User: The target is an ASCH domain-containing protein from Bacteroidota, possibly just one domain of it: MKALSIKQPWASLIAHGIKNIENRTWKTNFRGRIYLHASAKDAGALYELLNQKQIEVMSFHWTAAPPFPDRPVSAIIGEVDIIDCVINHPSIWAEITEIKGKTIEGELMYAHKPIYNWVLANPVLYDKPILNIKGKLSFWEPIPNQNCMSCDKKFFGQDAQYCCSGNECGCMGQPVEPVVCSEECYNKLFNR
The starting design is a 92-residue minibinder: MLNVDVKVKYGSEVEYIRFYVDIDSDDPEEVQNIIGSIIELIEDDLGDIELSYKYNPESKELEIDLIITEEQIEEFEEVMEELEEYGYVSIQ

The predicted pose of the binder on its target:
């Protein structure tokens, strides 16, 4: 399954089902499920990024302060579907392309490079983000970063245990031992 | 894998920059997506700048030309760092 790197706080807003648009300056024909990857660099301060209408919608969905107390970066935080790619979608989350006029054939002329609104659906936020995943440009396929001590398969450490987010002690973002891919594999190590 | 060569030519108040990215793909749609992503990254960090590019499908080389101000040199360095962080270039 492919991933897409998205700056915080946009990645979290999408995963929580608050934001239903990803704004890009490039068109995509891709339709399907993606991992939501929160990139290393964020877009800036949440309340400086949002207009008044967006703040009202966010506050309706998220009444605790501060919103998103944990906003992981360099992590796969969930999944979402890309279902469409359009210009000037009616969502409050859609960045708007200014219309200059029309061609003789009746096609729209834009005042600047189009901003494409990728329409998103069926968001899922993971209970445990997959930490310490470097992003890439465009759509990319994540490589599993853990080896199960029981079955030796490569897996994402979503089900592994961590002592911290990776920056607070000497763990370097590695899971605590035993590193296993499932409860079944845990039980096999201990003959349960 | 993306490789980046930087060639910088200094002026008094503007900097002319040309660099190259190798796009390791034979899929024209994937190539367009990667090019779009690179240009988007540059525009996000540098704003509305004079930018041109051309892609050679035989060599798989993307040539990018920028005109930036001296005040934007630090932001340009951040662009190069982000391109490296997205992981297509081995540092020598």
């Amino acid at each position: 399954m492919k991933a897409l790197s998205i700056k915080q706080p946009w990645a979290s807003l999408i995963a929580h089902g608050i934001k239903n648009i990803e704004n890009r300056t490039w068109k995509t024909n891709f339709r399907g499920r993606i991992y939501l990857h929160a990139s290393a660099k964020d877009a800036g301060a949440l309340y400086e990024l949002l207009n008044q209408k967006q703040i009202e919608v966010m506050s309706f969905h998220w009444t605790a302060a501060p919103p998103f107390p944990d906003r992981p970066v360099s992590a796969i935080i969930g999944e979402v579907d890309i279902i469409d790619c359009v210009i000037n979608h009616p969502s409050i989350w859609a960045e708007i392309t200014e219309i200059k006029g029309k061609t003789i054939e009746g096609e729209l002329m834009y005042a600047h490079k189009p901003i494409y609104n990728w329409v998103l659906a069926n968001p899922v936020l993971y209970d445990k983000p997959i930490l310490n995943i470097k992003g890439k440009l465009s759509f990319w396929e994540p490589i599993p970063n853990q080896n199960c001590m029981s079955c030796d398969k490569k897996f994402f450490g979503q089900d592994a245990q961590y002592c911290c987010s990776g920056n607070e002690c000497g763990c370097m973002g590695q899971p605590v031992e035993p590193v296993v891919c499932s409860e079944e594999c845990y039980n096999k190590l201990f003959n349960r | 894998m993306l490789n980046v060569d930087v060639k910088v030519k200094y002026g008094s108040e503007v900097e002319y920059i040309r660099f190259y990215v190798d796009i390791d793909s034979d899929d024209p749609e994937e190539v367009q997506n990667i090019i779009g992503s690179i240009i988007e990254l540059i525009e996000d960090d540098l704003g509305d700048i004079e930018l041109s590019y051309k892609y050679n499908p035989e060599s798989k080389e993307l040539e990018i030309d920028l005109i930036i101000t001296e005040e934007q040199i630090e932001e340009f360095e951040e662009v190069m760092e982000e391109l490296e962080e997205y992981g297509y270039v081995s540092i020598q």
How does it sit on the target?

Model: All structures and binding effects here are computed, not measured. Two binder helices face a site made mostly of loops. On the first, E29 hydrogen-bonds to target N29, N33 rests on target W26, and S37 and I38 lie against target L137. Binder E40 forms a salt bridge with target R24 and hydrogen bonds with T25 and W26. Y86, on the second helix, covers target G135 through L137, with binder Y88 also meeting L137. Binder E43 pairs with target K113, and binder D45, E78 and E82 with target K41.

User: Suppose N33F+G36I were present. Would this design become a poorer binder?

Model: Yes, a far poorer one is predicted. In the first helix, N33 leans on target W26 and G36 just grazes it. With both enlarged, no reliable binding arrangement emerges. Crowding near the tryptophan is plausible, but neither mutation can be blamed individually.

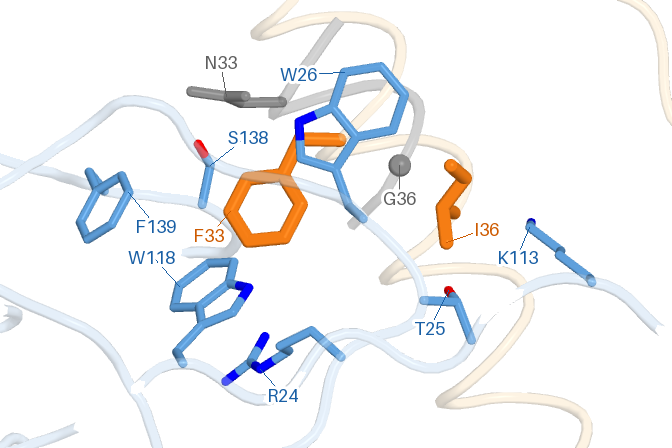
N33F+G36I near target residues including R24, W26 and F139, with old side chains gray, new ones orange and target residues blue. The close-ups each come from a single predicted structure, whose polar contacts are dashed; a bond that most other predictions lack is treated as absent in the text.

User: Is S37D deleterious to binding?

Model: Yes, it is predicted to be. The aspartate keeps serine's contact with target L137 and its hydrogen bond to the S138 backbone, and adds a hydrogen bond to W26 and a salt bridge with R24. However, binder E40 loses its own bridge to R24 and its bond to the T25 backbone. The two acids may compete for one arginine.

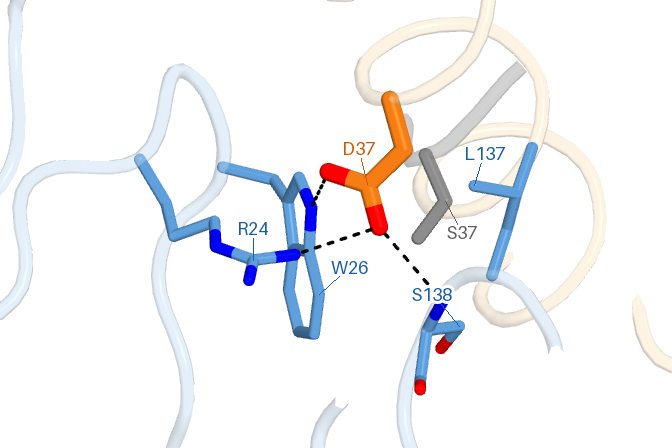
S37D with target R24, W26, L137 and S138.

User: What would you expect from S37A?

Model: Expect stronger binding, probably. Alanine gives up the hydrogen bond to target S138 but nestles against W26, L137 and S138, while binder L41 gains contact with L137. A small nonpolar group seems to suit these greasy neighbors better than a hydroxyl does. S37A joins the parent sequence.

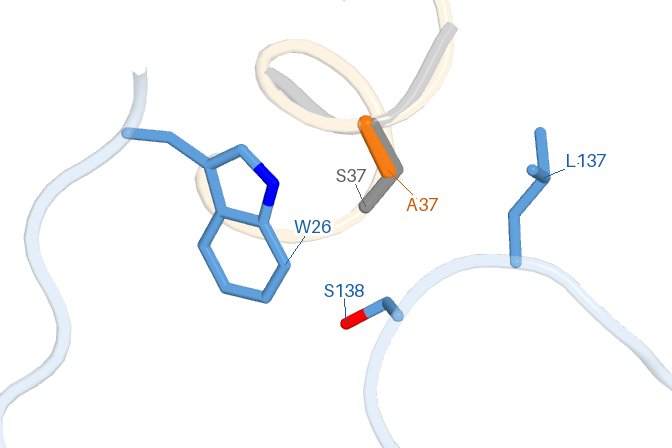
S37A with target W26, L137 and S138.

User: Suppose E40Q were added. Would binding suffer?

Model: Yes, severely, in the prediction. Glutamine still hydrogen-bonds to target W26 and the T25 backbone, but being neutral, it cannot keep the salt bridge with R24. Another bond to T25 goes too, and binder L41 leaves target L137. A new bridge from binder E82 to target K7 does not compensate. Since the two side chains are similar in shape, the charge probably matters.

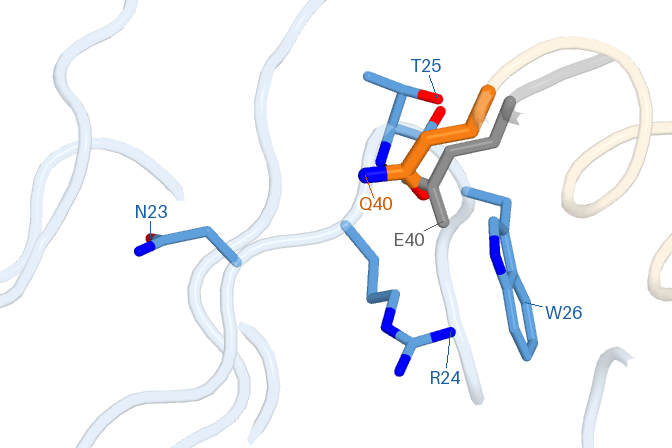
E40Q with target N23, R24, T25 and W26.

User: Is E29Y+A37M deleterious?

Model: Yes, the modelled loss is large. In the parent sequence, E29 only brushes target N29, whereas A37 fits against W26, L137 and S138. The variant has no dependable placement on the target. Methionine may be too long for alanine's space, though the tyrosine could also contribute.

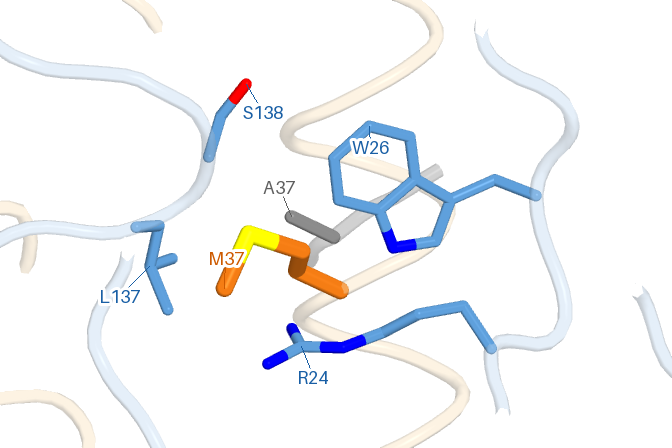
A37M with target R24, W26, L137 and S138.

User: What would you expect from V89T?

Model: Expect roughly unchanged binding. This binder loop position makes no lasting target contact as valine or threonine, so exchanging a methyl for a hydroxyl presumably has little to affect. The parent sequence keeps valine.

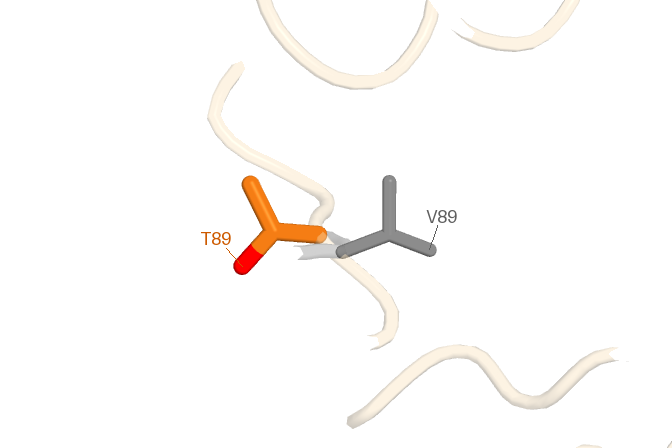
V89T, with no target residue close enough to be drawn.

User: Suppose I39F were present. Would that make a poorer binder?

Model: Yes, a poorer one, as computed. I39, in the first helix, skims target K113, while phenylalanine finds no consistent partner. Binder E78 gains a salt bridge with target K41, so the contacts do not really explain the decline.

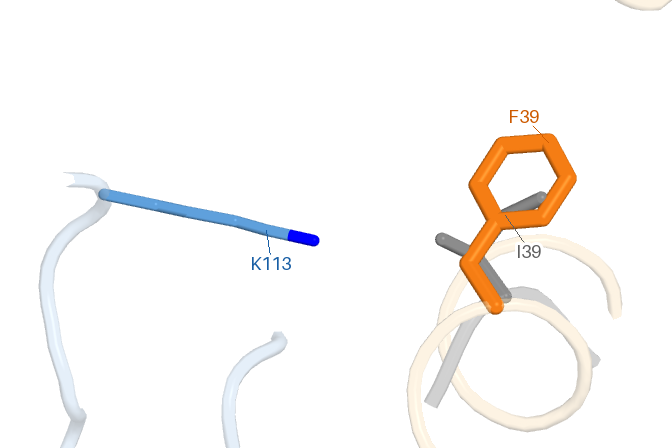
I39F with target K113.

User: Is E85L deleterious?

Model: No, it is predicted to be neutral. E85, on the second helix, makes only glancing contact with target K134. Leucine settles against that lysine, whose long carbon chain can accept a nonpolar neighbor, but this brings no evident benefit and is not carried forward.

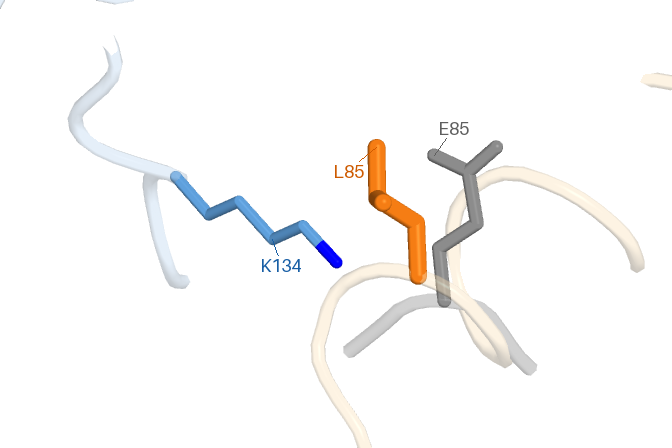
E85L with target K134.

User: What would you expect from L83A?

Model: Expect much weaker binding, likely. L83, also on the second helix, hardly reaches target L137, and alanine makes no stable target contact. The bigger change is at binder Y86, which leaves target G135, K136 and L137 for target A40. The leucine may support the packing that holds this tyrosine in place.

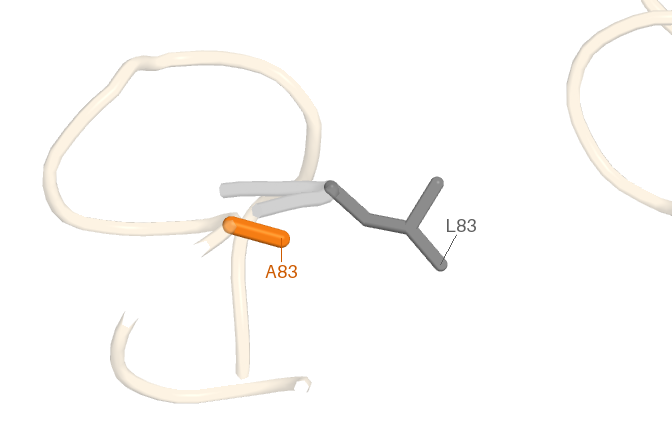
L83A, with the old binder laid onto the new pose and no target residue close enough to be drawn.

User: Suppose G36F were present. Would binding get worse?

Model: Yes, the prediction is worse. Phenylalanine lies against target W26, which glycine scarcely meets. But binder E40 stops packing against W26, though it now meets T25, and binder A37 loses target S138. The ring seems to gain its contact by displacing its neighbors.

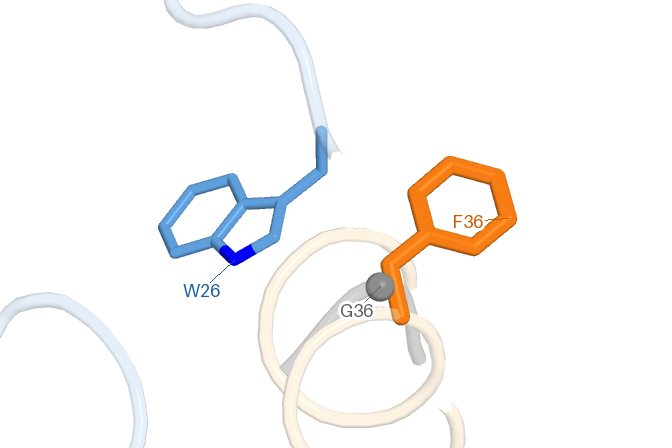
G36F with target W26.

User: Is G36F+E40Y deleterious?

Model: Yes, heavily so in the prediction, with no trustworthy complex to inspect. Besides placing a ring beside target W26, it removes the carboxylate that binds target R24, T25 and W26. G36F alone costs less, suggesting that E40Y adds damage, in line with E40Q.

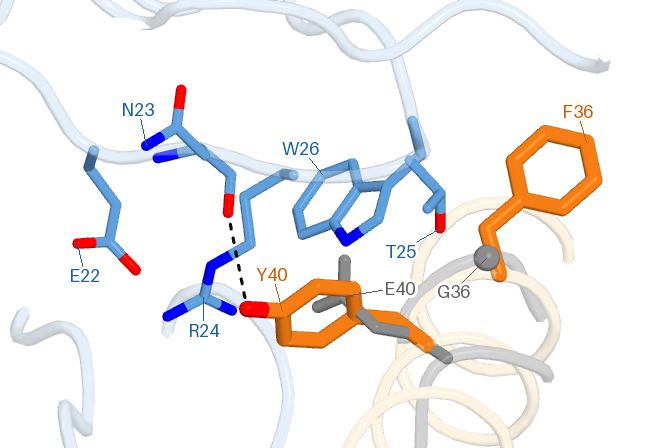
G36F+E40Y with target E22, N23, R24, T25 and W26.

User: What would you expect from I34L?

Model: Expect binding to strengthen. I34, in the first helix, makes only faint contact with target S138. Leucine reaches target L137, and binder E30 gains a salt bridge with target K2. Branching farther from the backbone may give a better fit, and leucine also generally favors helices. I34L joins S37A in the parent sequence.

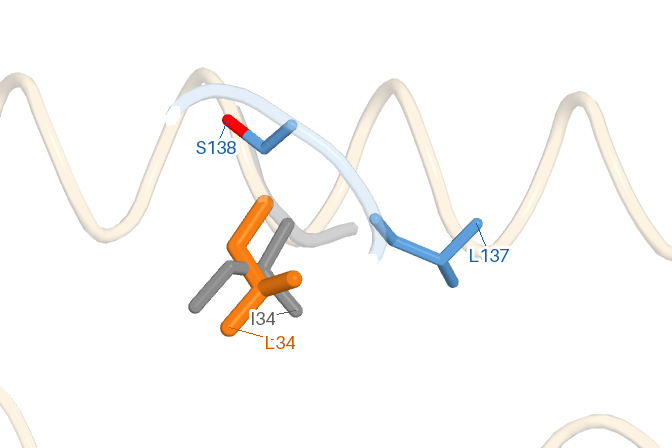
I34L with target L137 and S138.

User: Suppose N33D+E61L were added. Would this become a poorer binder?

Model: No, a better one is predicted. D33 keeps asparagine's contact with target W26, adds F139 and hydrogen-bonds to T28, while binder E40 gains packing against target T25. Position 61, on a binder strand, stays clear of the target either way. The contacts point toward the aspartate, a good hydrogen-bond acceptor, but neither mutation is tested alone. Both enter the parent sequence.

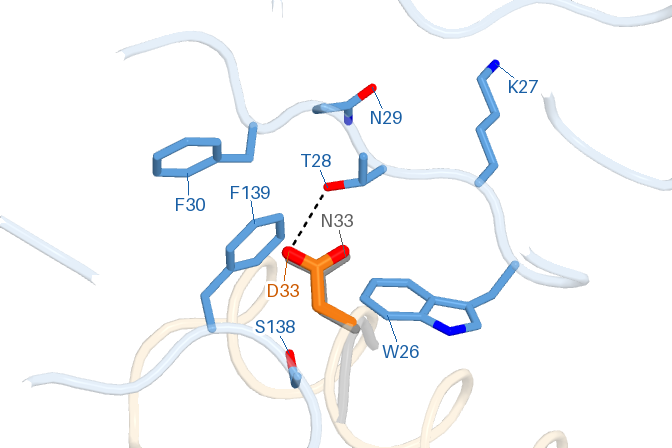
N33D with target residues including W26, T28 and F139.

User: Is A37I deleterious?

Model: Yes, strongly deleterious by prediction. Alanine's fit against target W26, L137 and S138 gives way to a complex too uncertain to interpret. Isoleucine is also nonpolar, so its bulk or its branching next to the backbone is the likely problem.

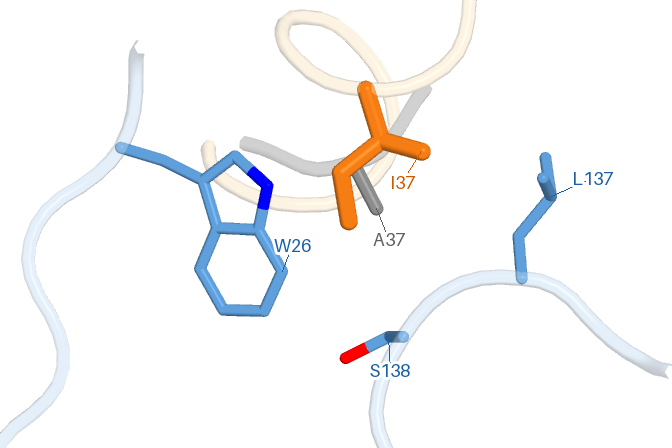
A37I with target W26, L137 and S138.

User: What would you expect from A37L?

Model: Expect far weaker binding, again without a credible docked structure. Moving the branch outward does not recover alanine's fit among target W26, L137 and S138. Together with the isoleucine, methionine and aspartate variants, this suggests that there is room for only a very small side chain.

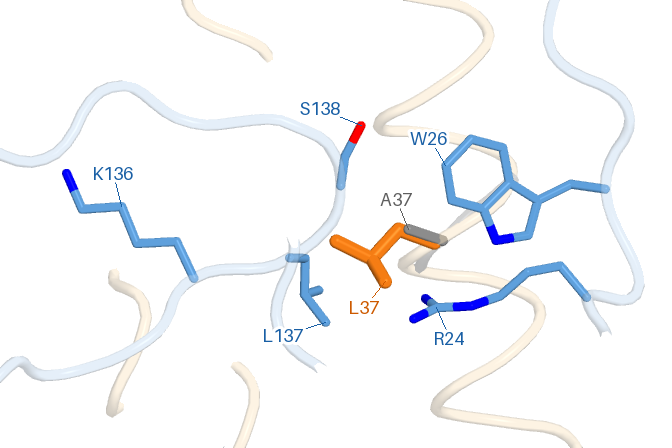
A37L laid onto the earlier design's pose, with target R24, W26, K136, L137 and S138.

User: Which design comes out best overall?

Model: The one carrying N33D+I34L+S37A+E61L: MLNVDVKVKYGSEVEYIRFYVDIDSDDPEEVQDLIGAIIELIEDDLGDIELSYKYNPESKLLEIDLIITEEQIEEFEEVMEELEEYGYVSIQ
It is predicted to bind far better than the starting design, with a confidently modelled interface. In this complex, binder L34 rests against target S138 rather than L137, so its exact partner is less certain.

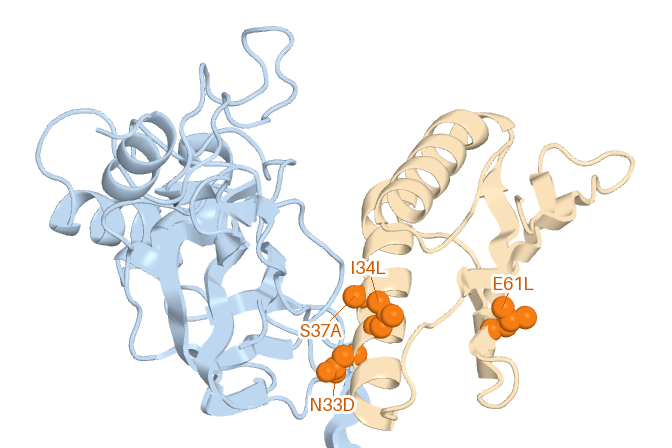
The whole final complex, with the target pale blue, the binder pale orange and side chains that differ from the start as orange spheres.

User: So what does this target want from a binder?

Model: The predictions favor a helix lying close against target W26, L137 and S138, with alanine at binder position 37 and a negatively charged glutamate at 40 to engage target R24, T25 and W26. They favor leucine at 34, and aspartate at 33 beside target T28, although its benefit is seen only together with E61L.

Binder L41, Y86 and Y88 supply nonpolar and aromatic surfaces around target L137, and L83 is worth keeping, apparently as support. Acidic binder residues meet the surrounding target lysines: E30 with K2, E43 with K113, and D45 and E82 with K41. Those pairings are not tested directly.

The predictions argue against bulk at binder positions 36 and 37, a competing acid at 37, losing the charge at 40, phenylalanine at 39 and shrinking L83. The mutations at 85 and 89 make little difference. An added contact seems to help only when it leaves the existing fit around target R24, W26 and L137 intact.